# Antibody substitutions against a zinc finger CHCC-type protein

Target, a zinc finger CHCC-type domain-containing protein from Alphaproteobacteria: MADNIVPHFHNDAGVPVIEIGSHEFMCVGANPPFDHPHVFLDLGNDNEIICPYCSTLYRYAPDLAAGEARPPECVLKDVA

Starting antibody Fv, with heavy (H:) and light (L:) chains each numbered sequentially: VH: QLQLQESGPGLVKPSETLTLTCTVSGGSISISDSAAVWIRQPPGKGLEWIGHIWYSGRTDYNPSLKSRVTVSVDTSKNQFSLKLNSVAATDTALYYCARHSHSRYVSGLDIWGQGTLVTVSS VL: QSALTQPASVSGSPGQSITISCTGTSSDFYSDHFISWYQQHPGKAPELMIYKASKRPSGVSDRFSGSKSGNTASLTISGLQAEDEADYYCSSLELDAIEVFGGGTKLTVL

Computed backbone of the complex, before any changes:
């Protein structure tokens, strides 16, 4: 339940970096059913983090709203 | 509360296949933010991660064991299993099943079975 | 596969504080997010004590704290009690989704 409150991102686009507007999020790797374990990630005091399951680099972009990503297709819309 | 229990033979002969089952109760094994994990501990030694399986069937294994190990899940029985082929005396250990959580509230191996001792001996 | 390095044993007296170190490579500790500590009493399964290098799960005493500096993670136990006598393991989930444990540290409370 709480994990559905944070944005969920995926890298079906295969980009080396996904820019994000949130410090807390779930990385799912790819659209289901090709997803890896949905892992909660928290940037903390850092501006970036790498997901250990898919090697996607996430970088904070302060010009993005909390649920947004660049490129925008990396947002997983229907997380329920 | 979610609980895990290992089951399987306590004695296995060298060169045979070890099969262990972990039965999950008090909840579902198929949770998107958790992985089912096998870990072993030889007598008097430290913990060794064997591998894990995700609800979608994705597995990752310890490279030192990868050629001999298979982890699988049976969602209809709420169970997951370990197969380790071609066992030797060095595979004697206490075997644990566990859950690795990846949630906002906890991250890590937060639920463990009680362990089952497997001895490899002729 | 690399292992994380821990001292084989540490000891302390009731009421004192002790620290257990866990040293890895930069690739073992690329992020604090995946560093965990486990307590194991004799004959029992391990129990998660610290995750994300410094967070405590619900129900774990605030006498347990964790930190990381460079490639060394530390578990500190303050106000030592007899029941703290146990084996302690650090772990990290590495970039290839491979989990590694430290060799373990036996804590003796004198």
């Amino acid at each position: 339940m709480a994990d559905n409150i944070v944005p969920h991102f995926h890298n079906d686009a295969g980009v080396p970096v996904i820019e994000i507007g949130s410090h807390e999020f779930m990385c799912v790797g790819a659209n289901p059913p090709f997803d890896h374990p949905h892992v909660f990630l928290d940037l903390g005091n850092d501006n970036e983090i790498i997901c250990p399951y898919c090697s996607t680099l996430y970088r904070y972009a302060p010009d993005l709203a909390a649920g947004e990503a660049r490129p925008p297709e990396c947002v997983l819309k229907d997380v329920a | 509360q979610l609980q895990l229990q290992e089951s399987g033979p306590g004695l296995v002969k060298p060169s045979e296949t070890l099969t262990l089952t972990c039965t999950v109760s008090g909840g579902s094994i198929s949770i998107s933010d958790s992985a089912a994990v096998w870990i072993r501990q030889p007598p008097g030694k430290g913990l060794e991660w064997i591998g894990h399986i995700w609800y979608s069937g994705r597995t990752d294994y310890n490279p030192s064991l990868k050629s001999r190990v298979t982890v699988s899940v049976d969602t209809s029985k709420n169970q997951f299993s370990l197969k380790l082929n071609s066992v030797a005396a060095t595979d004697t250990a206490l075997y644990y099943c566990a859950r690795h959580s990846h949630s906002r509230y906890v991250s890590g191996l937060d639920i463990w079975g009680q362990g089952t001792l497997v001895t490899v001996s002729s | 596969q690399s292992a994380l390095t821990q001292p084989a044993s540490v000891s302390g007296s009731p009421g004192q504080s002790i620290t257990i170190s866990c040293t890895g490579t930069s690739s073992d500790f690329y992020s604090d997010h995946f560093i965990s500590w486990y307590q194991q009493h004799p004959g029992k399964a391990p129990e998660l004590m610290i995750y994300k290098a410094s967070k405590r799960p619900s129900g774990v005493s605030d006498r347990f704290s964790g930190s990381k500096s460079g490639n060394t993670a530390s578990l500190t136990i303050s106000g030592l009690q007899a029941e703290d006598e146990a084996d302690y393991y650090c772990s990290s989930l590495e970039l290839d989704a491979i989990e590694v444990f430290g060799g373990g540290t036996k804590l003796t409370v004198l």

All structures and binding outcomes here are computed predictions, not measurements.

## CDR-L3 and the heavy-chain loops

Problem: How does L:Glu94Val change binding to the target?

Solution: It is predicted to leave binding as is, so the starting antibody remains the working design. Glutamate and valine both only graze target Pro52 (target residues carry no prefix), which suggests that the charge here matters little.

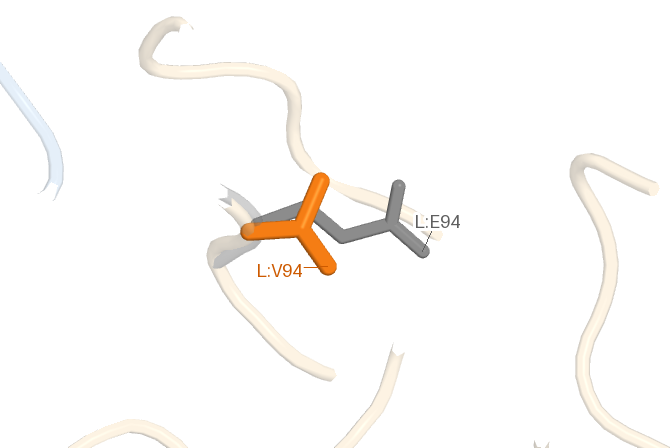
L:Glu94Val, with no target residue near enough to draw; close-ups show the old side chain in gray, the new one in orange and target residues in blue. These views use one predicted model apiece and draw its polar contacts as dashes; the description keeps to bonds found in a majority of the models.

Problem: What is the expected outcome of H:His102Trp relative to the working design?

Solution: Binding is likely impaired, and histidine stays. This CDR-H3 residue lies against Val39 and Tyr53, hydrogen-bonds to Tyr53 and pairs its backbone with that of Phe40. Tryptophan cannot be placed reliably, so its contacts are unknown. Its larger ring may not fit a site that suits a compact, polar imidazole.

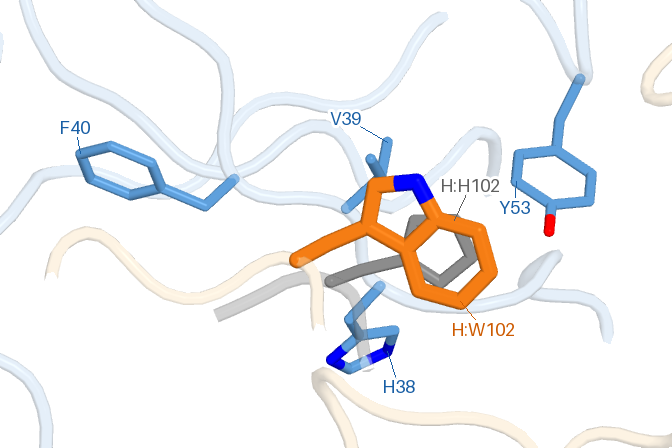
H:His102Trp with target His38, Val39, Phe40 and Tyr53.

Problem: How would you describe the impact of H:Trp54Ser on binding?

Solution: Strongly positive, by prediction, and the variant becomes the working design. In CDR-H2, tryptophan rests against His36 and Pro37, whereas serine meets only Pro37. Since less contact accompanies a much better result, the indole may have been crowding this target loop.

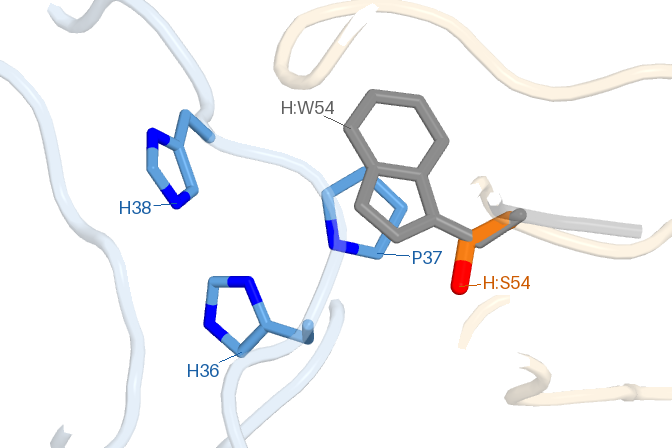
H:Trp54Ser with target His36, Pro37 and His38.

Problem: Is the H:His102Pro variant predicted to bind more strongly?

Solution: No, it is predicted to bind far more weakly and is dropped. Its placement is uncertain, but proline lacks both a backbone amide hydrogen and a polar ring, putting the bonds to Phe40 and Tyr53 at risk. With tryptophan also unfavorable, the site seems to depend on histidine's shape and hydrogen bonding.

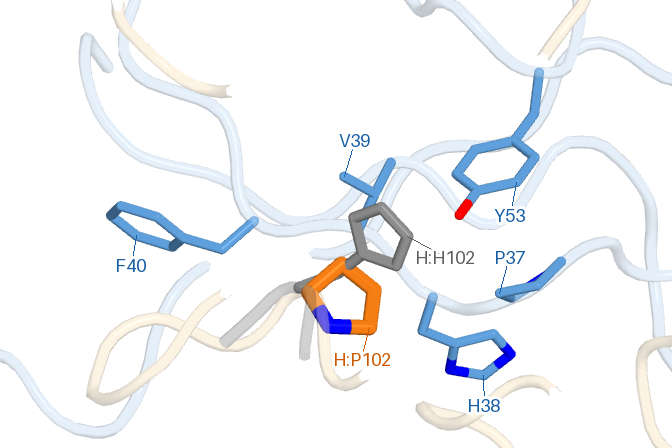
H:His102Pro with target Pro37, His38, Val39, Phe40 and Tyr53.

Problem: After H:Ser34Trp, H:His52Leu, H:Arg104Leu and L:Leu93Met together, does binding go down?

Solution: Yes, predicted binding falls sharply, and none is kept. H:Leu104 still touches Phe40 but cannot make arginine's salt bridge to Glu24. H:Trp34 finds no stable contact where serine brushed Pro37, and H:Tyr55 no longer rests on Asp35. H:Leu52 retains Tyr53, while L:Met93 retains Pro52 and Tyr53. The lost charge pair is a plausible cause, though no variant isolates it.

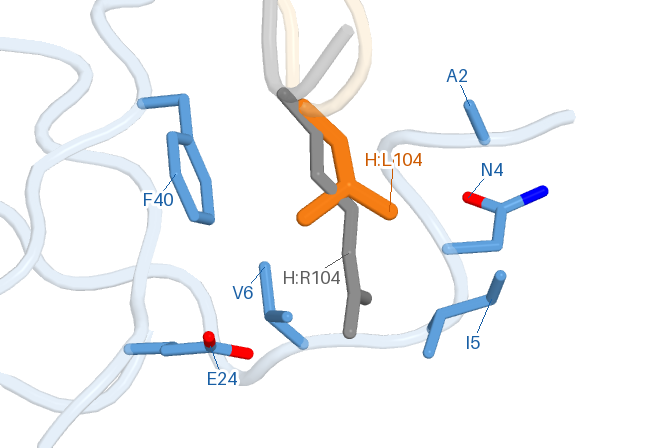
H:Arg104Leu with target residues including Ile5, Val6, Glu24 and Phe40.

## CDR-L1 and CDR-H1

Problem: What does L:His33Gln do to binding?

Solution: It leaves predicted binding about the same and is not adopted. Histidine hydrogen-bonds to the Phe40 backbone and nestles among Phe40, Leu41, Asp42 and Ile49. Glutamine keeps that bond and adds one to the Asp42 backbone, but packs only against Leu41. Extra polar contact along this strand may offset the lost packing.

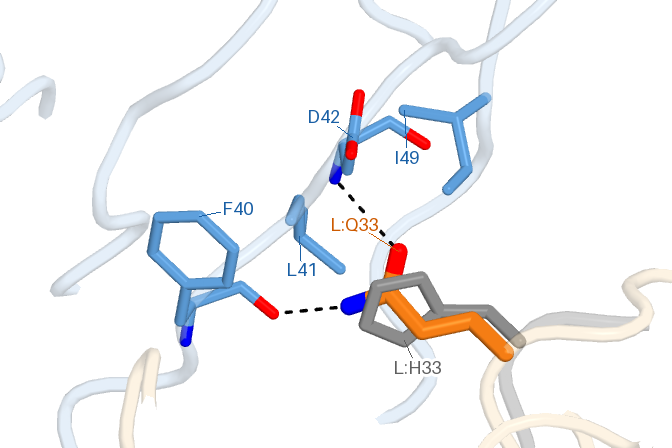
L:His33Gln with target Phe40, Leu41, Asp42 and Ile49.

Problem: How is L:Ser31Lys expected to compare with the working design?

Solution: Binding is likely impaired, so serine stays. Serine hardly reaches Ile49, while lysine lies against it, forms a salt bridge with Asp46 and hydrogen-bonds to the Glu48 backbone. Neighboring L:Tyr30 also gains packing against Ile50 and a bond to its backbone. These apparent gains do not explain the decline.

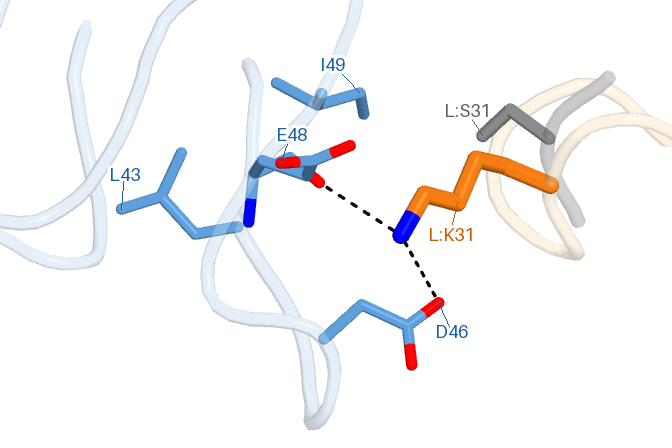
L:Ser31Lys with target Leu43, Asp46, Glu48 and Ile49.

Problem: What impact does H:Ser32Arg have on predicted binding?

Solution: Negligible, most likely, and the working design is unchanged. Both residues sit against His38 and form a backbone-to-backbone hydrogen bond with it. That bond needs no particular side chain, which may be why a long, charged one is tolerated.

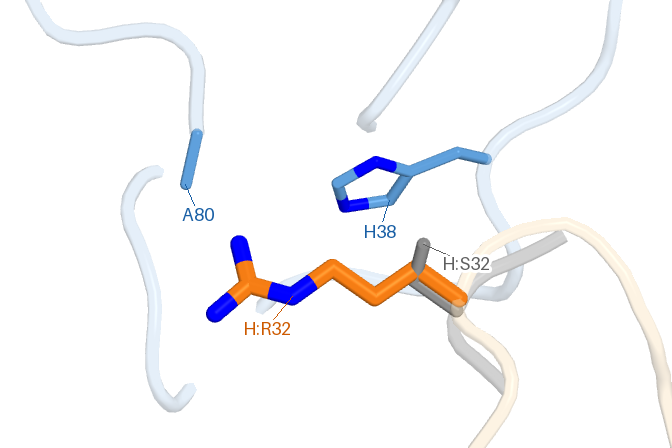
H:Ser32Arg with target His38 and Ala80.

Problem: Is the H:Ala36Trp variant expected to bind more strongly?

Solution: Yes, it is predicted to, and it becomes the working design. Neither residue makes lasting contact with the target. Elsewhere, H:Ser32 gains a hydrogen bond to His38, and L:His33 loses its packing against Asp42. The benefit is presumably indirect, perhaps from the large ring filling space within the antibody and adjusting its loops.

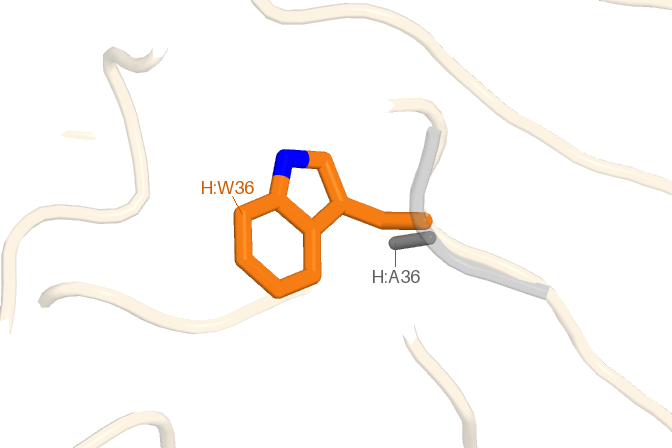
H:Ala36Trp, with no target residue near enough to draw.

## Around target Pro37, Phe40 and Pro52

Problem: Does binding go down after H:Ser34Val, L:Leu93Ile, L:Glu94Val and L:Asp96Gly together?

Solution: No, predicted binding goes up instead, and all four enter the working design. H:Val34 and L:Val94 remain at the fringes of Pro37 and Pro52, respectively. L:Ile93 keeps Pro52 but gives up Tyr53, and L:Gly96 preserves the backbone bond to Pro52. Meanwhile, L:Tyr30 gains a hydrogen bond to the Ile50 backbone, and L:Phe34 loses Val39.

Shedding acidic side chains and adding a flexible glycine may help CDR-L3 settle against this largely nonpolar patch. No single substitution can take the credit, and L:Glu94Val alone made little difference earlier.

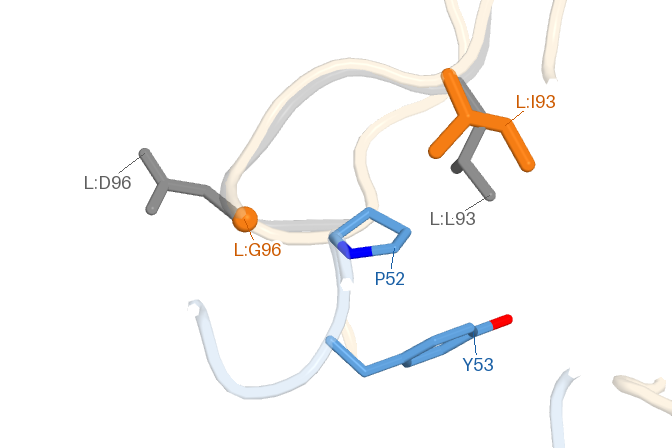
L:Leu93Ile and L:Asp96Gly with target Pro52 and Tyr53.

Problem: How do H:Ala35Leu, H:Ser103Val, L:His33Tyr and L:Val94Ile together change binding?

Solution: They are predicted to erode it and are set aside. H:Leu35 presses against Pro37 and Tyr53, which alanine only skimmed, while packing disappears between H:His52 and Tyr53 and between H:Arg58 and His36. L:Tyr33 keeps the bond to the Phe40 backbone but trades packing against Phe40 for Asp42. H:Val103 and L:Ile94 remain marginal. Added bulk may displace useful neighbors, though the individual effects cannot be separated.

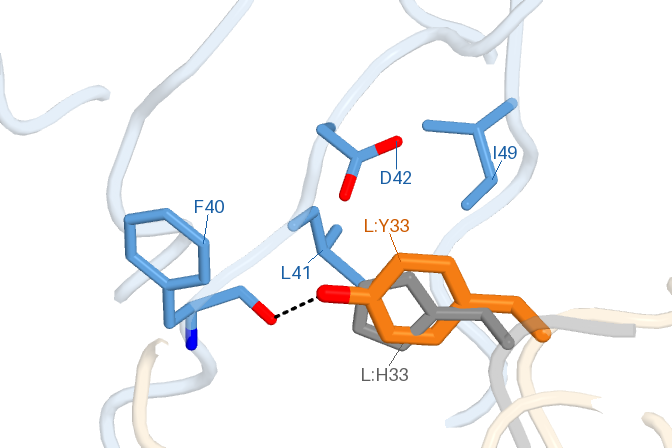
L:His33Tyr with target Phe40, Leu41, Asp42 and Ile49.

## CDR-H2 and the target loop at Asp35

Problem: What outcome is expected for H:Arg58Met?

Solution: Binding is likely comparable to that of the working design, which keeps arginine. Arginine leans on His36 and hydrogen-bonds to the Tyr53 backbone, whereas methionine merely brushes target Phe34, Asp35 and His36. L:Phe34 regains Val39, so either that compensates or arginine's contacts contribute little.

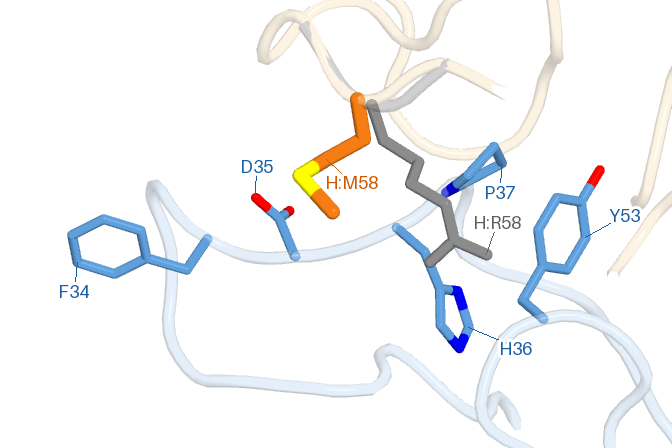
H:Arg58Met with target Phe34, Asp35, His36, Pro37 and Tyr53.

Problem: How would you rate the impact of H:Tyr55Ser on predicted binding?

Solution: Negligible, most likely, and tyrosine stays. Although it hydrogen-bonds to Asp35 in the starting antibody, it scarcely reaches that residue in the working design. Serine makes no persistent contact, so removing the ring probably sacrifices little.

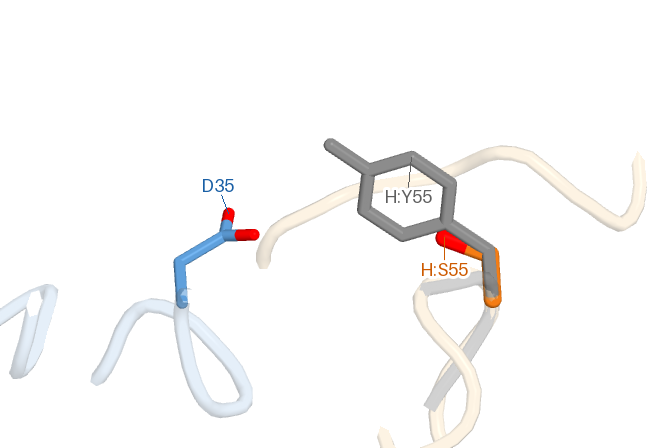
H:Tyr55Ser with target Asp35.

## CDR-H1 at target His38, with other loops

Problem: Is a variant with H:Ser32Asp, H:Ser103Asp, L:Ser31Asn and L:Val94Ala predicted to bind more strongly?

Solution: No, its modelled binding is weaker, and it is dropped. H:Asp32 keeps serine's interactions with His38, while H:Asp103 and L:Ala94 stay peripheral. L:Asn31 makes firmer contact with Ile49, and L:Phe34 regains Val39. These contacts do not account for the loss. One possibility is that the new carboxylates are costly to bring near an acidic target.

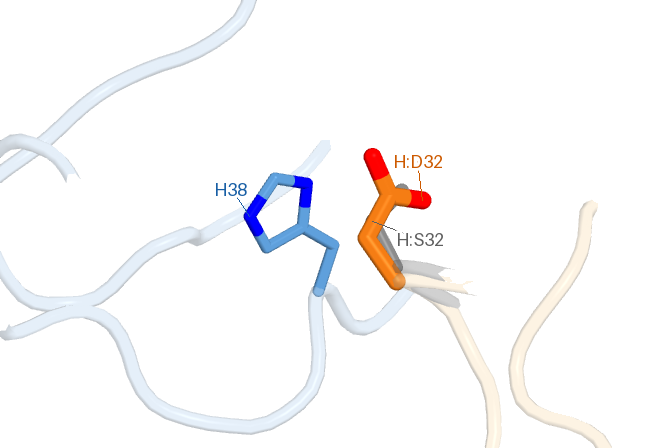
H:Ser32Asp with target His38.

Problem: After H:Ser32Tyr, does binding go down?

Solution: No, it is predicted to stay level, and serine is retained. Tyrosine preserves the backbone pairing and packing with His38 but loses serine's additional hydrogen bond. As with arginine here, the main chain seems to matter more than the side chain.

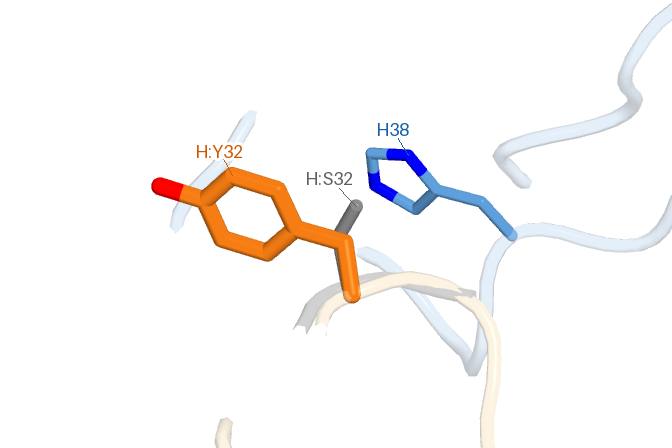
H:Ser32Tyr with target His38.

Problem: What do H:Ser32Ile, H:Asp33Phe, H:Arg58Ser and L:Ala97Gly together do to binding?

Solution: They are predicted to erode it severely, and none is kept. H:Ile32 holds the backbone pairing with His38 but loses the additional hydrogen bond. H:Phe33 only skims Met1, Asp3, Met26 and His38, where aspartate sat firmly against His38. H:Ser58 gives up the His36 packing and the bond to the Tyr53 backbone. L:Gly97 still bonds to Pro52 but lacks the methyl group to meet Tyr53. These losses may add up, though none is isolated here.

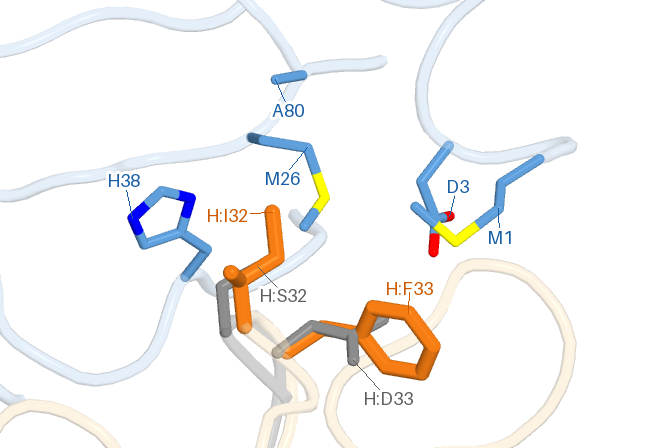
H:Ser32Ile and H:Asp33Phe with target Met1, Asp3, Met26, His38 and Ala80.

## The whole interface

The best design overall carries H:Ser34Val, H:Ala36Trp, H:Trp54Ser, L:Leu93Ile, L:Glu94Val and L:Asp96Gly, and is predicted to bind far better than the starting antibody.

Final sequence: VH: QLQLQESGPGLVKPSETLTLTCTVSGGSISISDVAWVWIRQPPGKGLEWIGHISYSGRTDYNPSLKSRVTVSVDTSKNQFSLKLNSVAATDTALYYCARHSHSRYVSGLDIWGQGTLVTVSS VL: QSALTQPASVSGSPGQSITISCTGTSSDFYSDHFISWYQQHPGKAPELMIYKASKRPSGVSDRFSGSKSGNTASLTISGLQAEDEADYYCSSIVLGAIEVFGGGTKLTVL

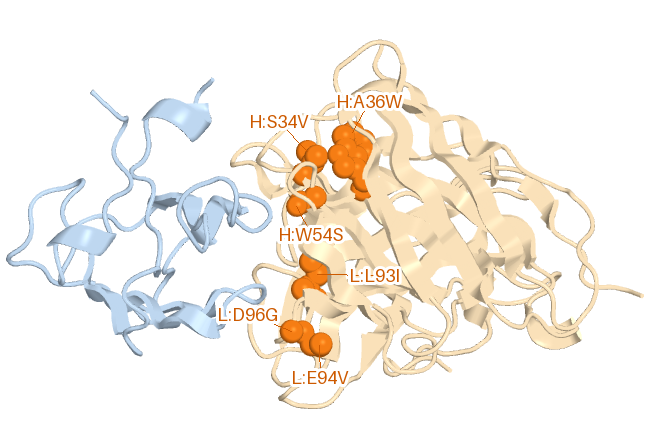
The final complex, with the target pale blue, the binder pale orange and side chains that differ from the start as orange spheres.

The predictions favor a binder that engages the target from His36 to Asp42 and from Ile49 to Tyr53. Backbone hydrogen bonds join H:Ser32 to His38, H:His102 to Phe40, and L:Gly96 and L:Ala97 to Pro52. Aromatic and nonpolar side chains cover the surface around them: H:His52 meets Tyr53, L:Phe34 and L:Ile93 meet Pro52, and L:Tyr30 and L:Leu95 meet Ile50. The positive charges of H:Arg104 and L:Lys52 pair with Glu24 and Asp42, although neither is tested alone.

The clearest predicted preferences are histidine at H:102, a small residue such as serine at H:54, and tryptophan at H:36, away from direct contact. The combined CDR-L3 and H:34 substitutions are favored as a set. L:33 accepts histidine or glutamine, both bonding to the target's backbone, and H:32, H:55, H:58 and L:94 tolerate the single substitutions tried.

The predictions argue against tryptophan or proline at H:102, tryptophan at H:54 and lysine at L:31. They also disfavor the combinations that remove the Glu24 salt bridge, add aspartates, crowd Pro37 and Tyr53, or strip contacts from His38 and Tyr53 together.